User: The target is a WGR domain protein from Leptospira: MKHHLTYKDDKSDKFWNIEVSGTSFTVTYGKTGTAGQTSVKDFDTEEKCLKEVQKLLSEKLKKGYMEGEERASSAPVAKKMHRRKSRR

The starting antibody Fv is: VH: QVQLVQSGAEVKKPGASVKVSCKVSGYSITKLDVHWVRQAPGKGLEWMGGFLLALSSPIYAQKFQGRVTMTEDTSTDTAYMELSSLRSEDTAVYYCATVDLLKSPSYELDPWGRGTLVTVSS VL: QSALTQPPSASGSPGQSVTISCTGTSSDVKDYGLVSWYQQHPGKAPKLMIYEDSKRASGVPDRFSGSKSGNTASLTVSGLQAEDEADYYCSSFHRRRNVIVFGTGTKVTVL

Predicted starting complex, target first:
Amino acid sequence: MKHHLTYKDDKSDKFWNIEVSGTSFTVTYGKTGTAGQTSVKDFDTEEKCLKEVQKLLSEKLKKGYMEGEERASSAPVAKKMHRRKSRR
Amino acid sequence: QVQLVQSGAEVKKPGASVKVSCKVSGYSITKLDVHWVRQAPGKGLEWMGGFLLALSSPIYAQKFQGRVTMTEDTSTDTAYMELSSLRSEDTAVYYCATVDLLKSPSYELDPWGRGTLVTVSS
Amino acid sequence: QSALTQPPSASGSPGQSVTISCTGTSSDVKDYGLVSWYQQHPGKAPKLMIYEDSKRASGVPDRFSGSKSGNTASLTVSGLQAEDEADYYCSSFHRRRNVIVFGTGTKVTVL
């Protein structure tokens, strides 16, 4: 399960991506056009993971994030797997 | 530019709770991760947790899990840290400090609040 | 959750250099850690000196330098001055778990 959200106003242009893998999810968050910061959260069950994902999605949408098309791999694998130094 | 203004010193008895505030001035708290770090007298720095924008929720150091609550009020640009079931070893200066992940993907704590002394004594 | 290990003290005469080590696990330092260094004078809040292993914070003199090799990060203070007498803490940010771990602290004395 993957979702790509964006938020843009006159002061901000940012993205928030979430991907579920088994009992974990990964969020990537940052300024649009950058690699962003990755955060991983682990759960003891897939059910608990998916419940938290739905909660986060609902909260972001309420704050004015909009669901967009998934940003296909504009080198996201390299950025997700590379050390932070190579992304700076 | 960014200033963190913390609430004043507190004296508490064992078993009580304390809630320390950290007001963000000159910037929106919605653009910052706010972390809490404490320092017992004569001791080192100890990370307690942080409220992460990416998760819209806090992450706590395992040592404090179950006793600490970190919240934010975006209408007042204020972060809060509440520590319950206080013991004498919780006597410390409690700092808030921020990370601005939207400027650059870096994880440094800058700036820091001036600290809030919490004294736990019988 | 274990702290990063620093020597408890270090000293040097004015104009000399001191180097402070900061050692942790491969997970906390080598593989996923981004290391920062903080200076703390008595009664004051910590001040950021070095971030991202080796980058100086704004306004920090170039006599402060950071490096990282394997599981050990180092802060070197060259050309010691009286105001450099303070406590120094390393920290690591774990990019996978999003936790911060501080070092045990080093008291630097200028003789």

Where do they meet?

Advisor: Mainly on the target's strands around Trp16, Phe25, Tyr29 and Gln37 to Val40, beside a helix carrying Lys60. VH CDR-H2 reaches Trp16, Phe25, Tyr29 and Lys60, CDR-H3 covers Tyr29, Gly30 and Gln37, and VL CDR-L3 meets Ser39 and Val40. Binder residues are marked VH or VL and numbered sequentially along each chain; unmarked residues are the target's. All structures here are predicted, and every verdict on binding is computed from them rather than measured.

User: Round 1 tries VH P105D with VL E52D/R96M/N98Y. What happens?

Advisor: Predicted affinity is far lower than at the start. VL Arg96 originally rests against Val40, and VL Asn98 hydrogen-bonds to Ser39; the other two positions have no stable contact. The variant cannot be placed reliably, so the cause stays open.

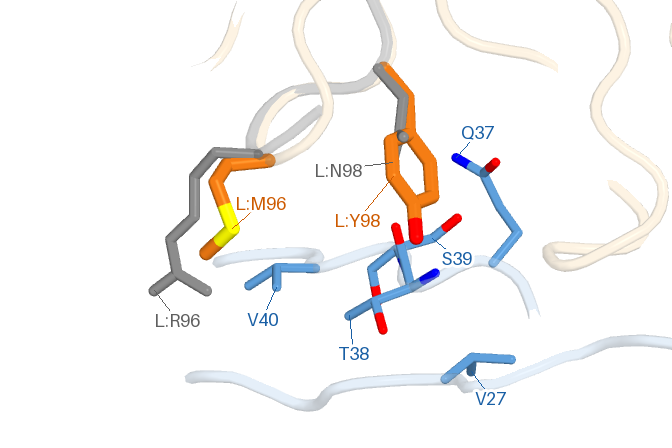
VL R96M/N98Y on the earlier pose near Ser39 and Val40, with old side chains gray, new ones orange and target residues blue. Dashes in these pictures mark polar contacts in a single prediction; the text goes by what most predictions agree on, which may be fewer bonds.

User: And VH A54I with VL R96K?

Advisor: The pair is predicted to destabilize the complex greatly, leaving no dependable pose. VH Ala54, in CDR-H2, lies against Tyr29 while its backbone bonds to Trp16. Branched isoleucine may crowd that spot, though VL Arg96 changes too.

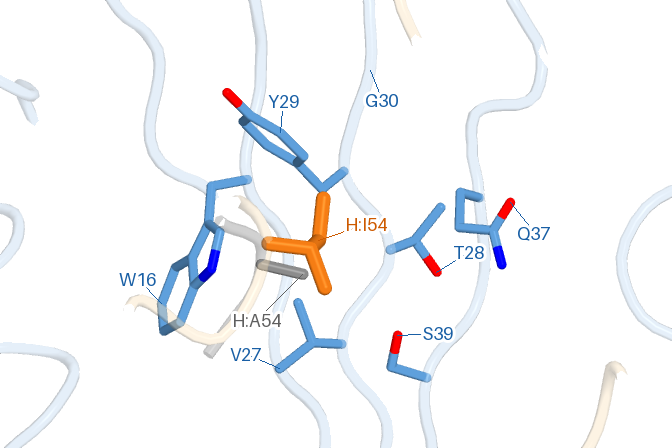
VH A54I on the earlier pose near Trp16 and Tyr29.

User: What about VH L102D with VL G33S?

Advisor: Predicted affinity is much higher, and this becomes the running best. In CDR-H3, VH Leu102 lies against Tyr29 and Gly30, whereas aspartate hydrogen-bonds to Ser12 and forms a salt bridge with Lys14. VL Ser33 adds a hydrogen bond to Gln37. The pose shifts, bringing the VL Arg95 backbone to Val40. Either substitution could contribute.

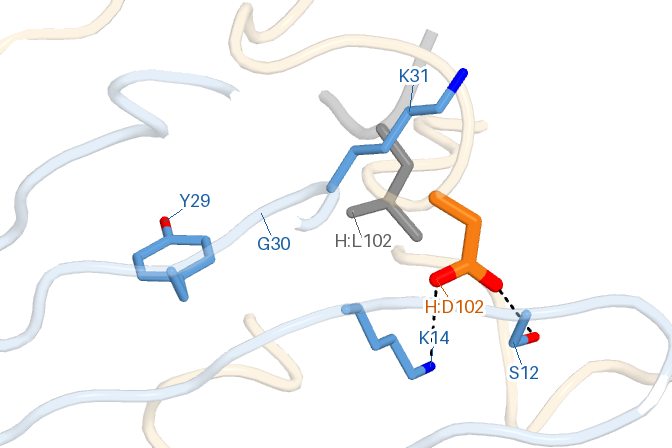
VH L102D with Ser12, Lys14 and Tyr29.

User: Round 4 is VH K31S/P105D.

Advisor: It is predicted to destabilize the complex relative to the running best. VH Lys31, in CDR-H1, gives up its salt bridge with Asp9. VH position 105 trades Gly36 packing and a backbone bond to Gln37 for contact with Thr34 as the pose moves.

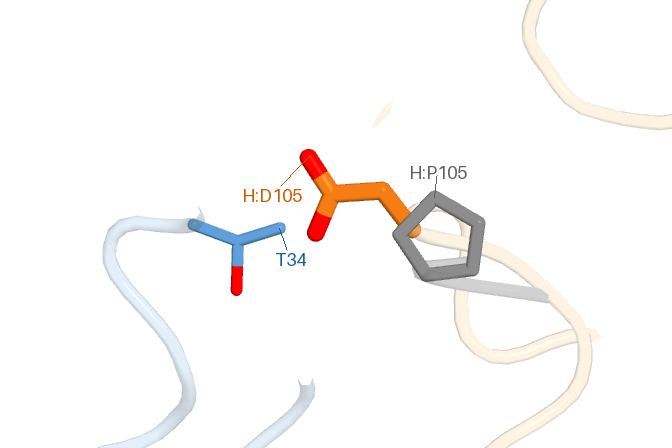
VH P105D beside Thr34, with the old binder laid onto the new pose.

User: How does VH D102A with VL N98D fare?

Advisor: Predicted affinity drops sharply, and the pose is uncertain. Alanine cannot keep the bonds to Ser12 and Lys14, while VL Asp98 lacks the hydrogen-bond donor of the asparagine that engages Ser39 and the Val40 backbone.

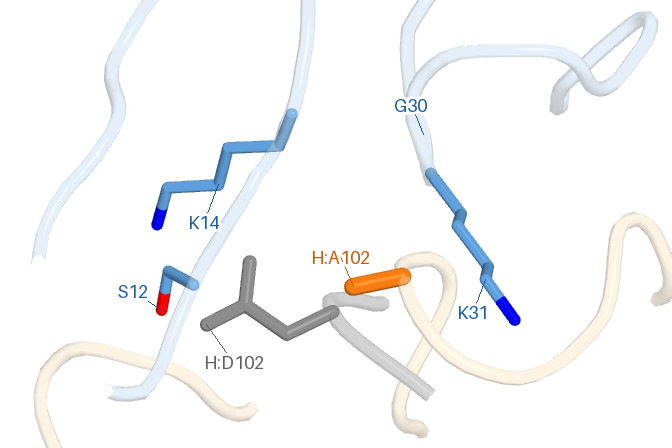
VH D102A near Ser12 and Lys14.

User: Next is VH L55V/S56P with VL S33Y/N98A.

Advisor: These are predicted to destabilize the complex severely. No convincing pose emerges, and four contacts are disturbed together: VH Leu55 with Phe25, VH Ser56 with Glu59, VL Ser33 with Gln37, and VL Asn98 with Ser39 and Val40.

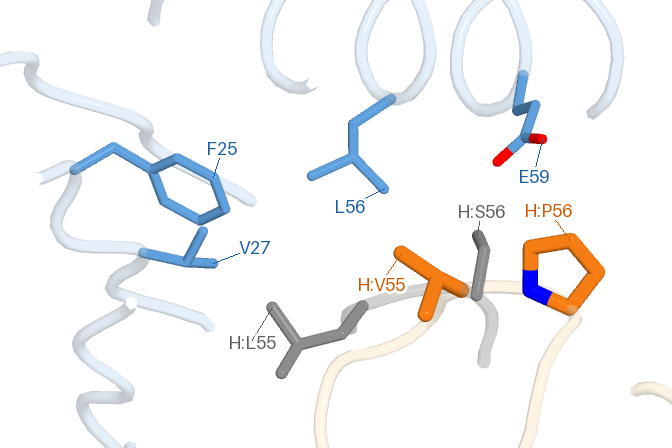
VH L55V/S56P on the earlier pose near Phe25 and Glu59.

User: What does VH L101M/Y107G do?

Advisor: Predicted affinity is lower. Methionine keeps leucine's contact with Tyr29, but glycine removes the ring covering Tyr29 and Gln37 and its hydrogen bond to Tyr29. The pose shifts, and VL Arg96 loses Val40 and Asp42. The missing ring is the likelier cause.

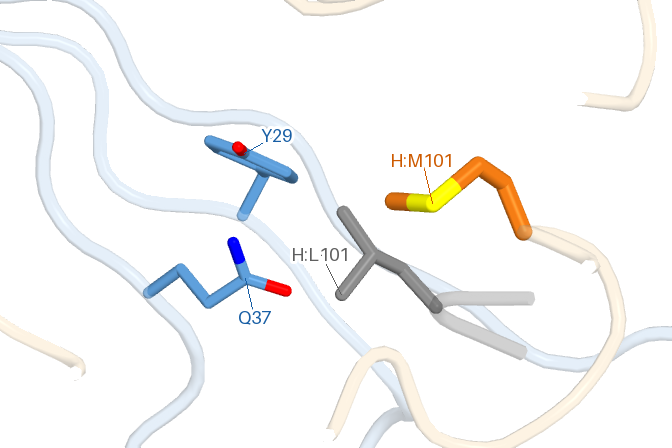
VH L101M beside Tyr29 and Gln37.

User: And VH S56R/Y107H?

Advisor: A large predicted destabilization follows, without a trustworthy pose. Arginine replaces the serine bonded to Glu59, putting positive charge near Lys60 and Lys63, which may repel it. Histidine also shortens the reach of VH position 107.

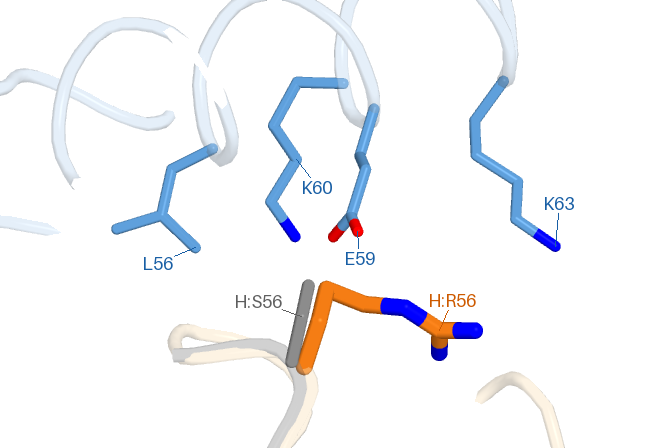
VH S56R near Glu59, Lys60 and Lys63.

User: Round 9 combines VH A54Y/Y107S with VL F93T/R95L.

Advisor: Predicted affinity is far lower, with the placement unresolved. VH position 54 gains bulk beside Tyr29, two rings that touch Gln37 disappear, and VL Arg95 is replaced at Thr38. Their separate effects are unknown.

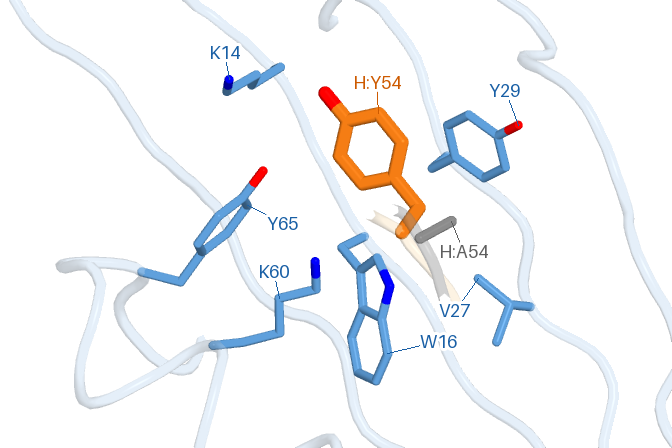
VH A54Y near Trp16 and Tyr29.

User: What about VH S56Y/D102S/Y107H with VL F93S?

Advisor: The set is predicted to destabilize the complex. VH Tyr56 only grazes the helix, VH Ser102 lacks the Lys14 salt bridge, and VH His107 keeps Gln37 but loses Tyr29. VL Ser93 gains a hydrogen bond to Gln37, apparently too little to compensate in the shifted pose.

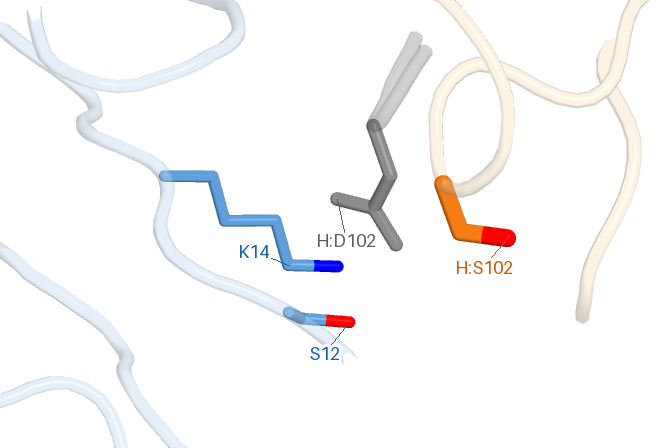
VH D102S near Ser12 and Lys14.

User: And VH L53Y alone?

Advisor: Predicted affinity falls. This CDR-H2 position keeps its backbone bond to Lys60 and adds packing and a hydrogen bond with Tyr65. However, VL Arg95 and VL Arg96 lose Val40, and the latter's salt bridge with Asp42 breaks. The local gain seems to cost more elsewhere.

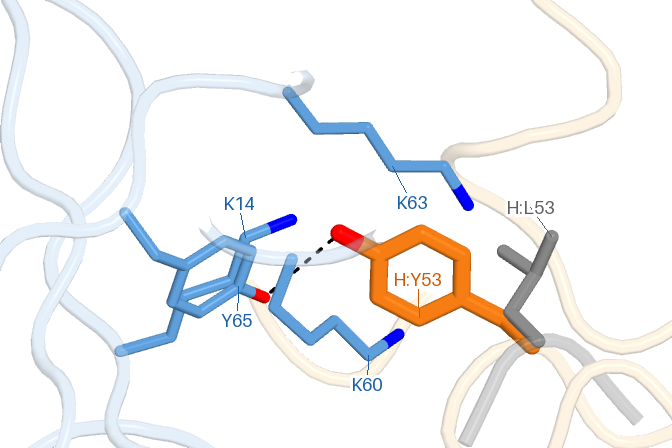
VH L53Y near Lys60 and Tyr65.

User: Round 12 is VH S56D.

Advisor: It is predicted to stabilize the complex and becomes the running best. Serine's hydrogen bond to Glu59 gives way to salt bridges with Lys60 and Lys63. The two lysines evidently outweigh the like charge of nearby Glu59.

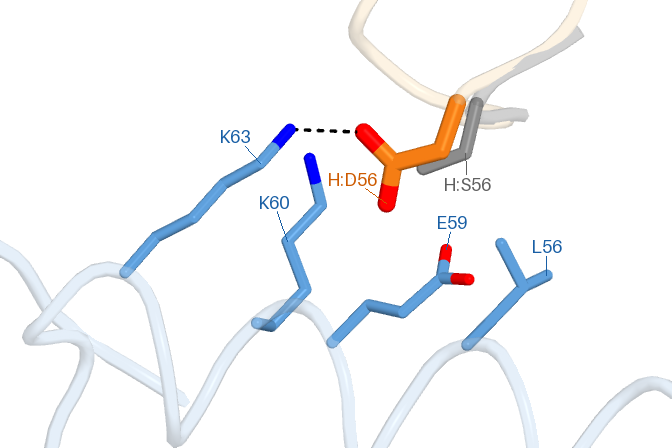
VH S56D with Glu59, Lys60 and Lys63.

User: How about VH L55E/D102R with VL S33N/F93S?

Advisor: Predicted affinity plunges, and no pose is reliable. Glutamate puts charge where VH Leu55 touches Phe25, and arginine reverses the charge facing Lys14. Both are plausible causes; the two VL positions have only marginal contacts beforehand.

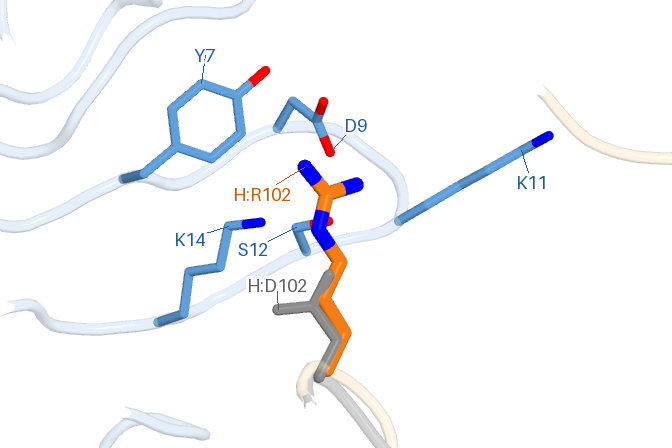
VH D102R on the earlier pose near Ser12 and Lys14.

User: And VH A54W alone?

Advisor: It is predicted to destabilize the complex greatly. Tryptophan keeps the Trp16 backbone bond and extends the packing from Tyr29 to Val27 and Ser39. Yet VL Asn98 loses Ser39, VL Arg95 loses Thr38, and VH Pro105 loses Gly36. Together with the isoleucine and tyrosine variants, this suggests bulk here displaces neighboring contacts.

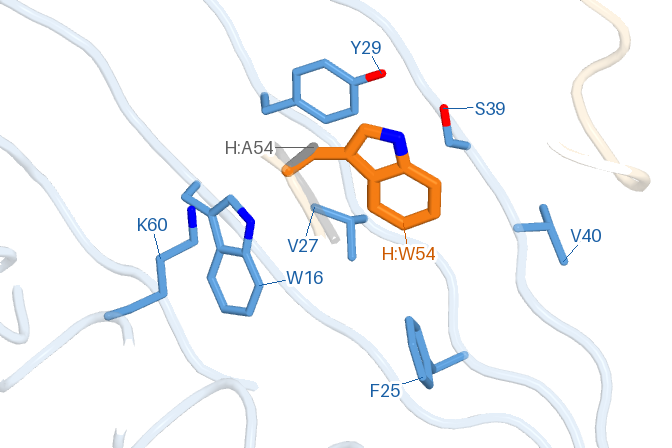
VH A54W among Trp16, Val27, Tyr29 and Ser39.

User: Round 15 tries VH L101K/P105V with VL F93L/R96P.

Advisor: Predicted affinity is much lower. VH Lys101 still meets Tyr29, but VH Val105 gives up Gly36 and Gln37 to merely brush Thr34. VL Leu93 makes little contact, and VL Pro96 leaves Val40. The shifted pose also loses the Asp9 salt bridge and VL Arg95's contacts.

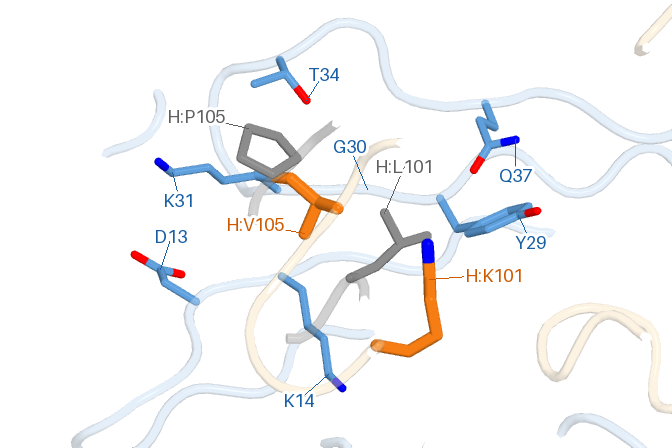
VH L101K/P105V near Tyr29, Thr34 and Gln37, with the old binder laid onto the new pose.

User: What about VH L101Y/P105D with VL K30R/R95Y?

Advisor: These are predicted to stabilize the complex, giving a new running best. VH Tyr101 keeps Tyr29 and adds Gln37 packing and a backbone bond to the target's Lys31. VH Asp105 trades the Gln37 bond for hydrogen bonds to Thr34 and the Ala35 and Gly36 backbone. VL Tyr95 packs against Val40 as well as Thr38, while VL position 30 remains out of contact. Credit cannot be divided, and VH P105D also appears in two losing rounds, so context may matter.

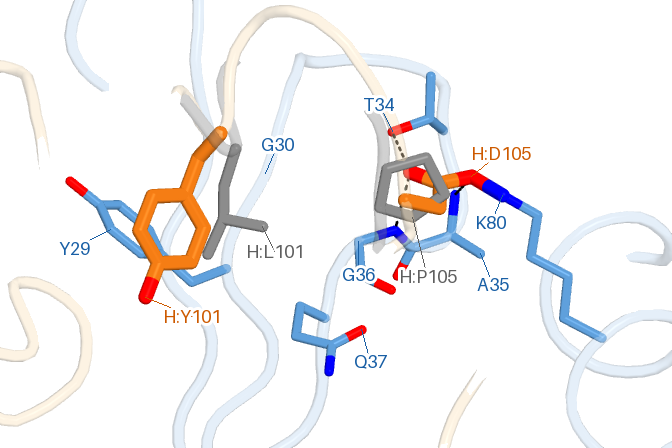
VH L101Y/P105D near Tyr29 and Thr34 to Gln37, with the old binder laid onto the new pose.

User: And VH D102A with VL E52N?

Advisor: Predicted affinity is far lower, with no credible pose. VL Glu52 has no stable target contact, so losing VH Asp102's bonds to Ser12 and Lys14 is the probable explanation.

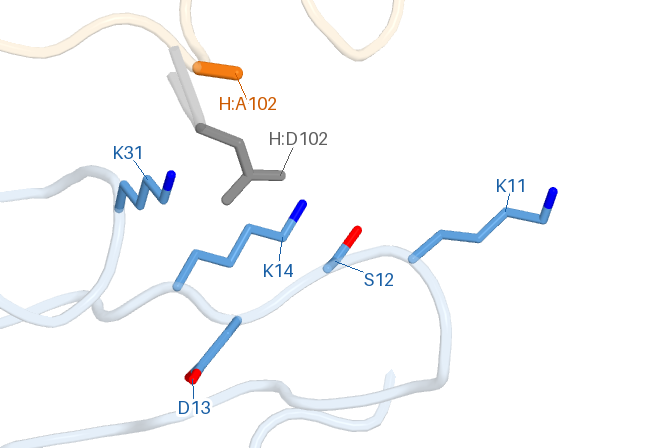
VH D102A near Ser12 and Lys14.

User: Which design is best overall?

Advisor: The round 16 design, carrying VH S56D/L101Y/L102D/P105D and VL K30R/G33S/R95Y. Its interface is confidently modelled, and its predicted affinity is far above the start's.

Its sequence is: VH: QVQLVQSGAEVKKPGASVKVSCKVSGYSITKLDVHWVRQAPGKGLEWMGGFLLALDSPIYAQKFQGRVTMTEDTSTDTAYMELSSLRSEDTAVYYCATVDYDKSDSYELDPWGRGTLVTVSS VL: QSALTQPPSASGSPGQSVTISCTGTSSDVRDYSLVSWYQQHPGKAPKLMIYEDSKRASGVPDRFSGSKSGNTASLTVSGLQAEDEADYYCSSFHYRRNVIVFGTGTKVTVL

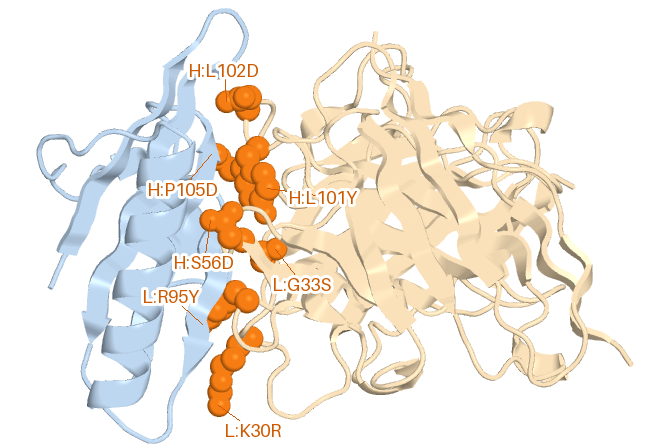
The final complex, with the target pale blue, the binder pale orange and changed side chains as orange spheres.

User: What does this target want from a binder?

Advisor: The predictions favor aspartates facing its lysines: VH Asp56 at Lys60 and Lys63, supported by a single substitution, and VH Asp102 at Lys14, whose replacements all lose, though never alone. They favor tyrosines at VH 101, VH 107 and VL 95 across Tyr29, Gln37, Thr38 and Val40, and VH Asp105 at the Thr34 loop, with evidence only from combinations. They also support keeping VH Lys31 at Asp9, VH Leu55 at Phe25, VL Arg96 at Val40 and VL Asn98 at Ser39.

They disfavor bulk in place of VH Ala54, tyrosine in place of VH Leu53, positive charge at VH 56 or 102, and local gains that pull VL CDR-L3 away from the Thr38 to Val40 strand.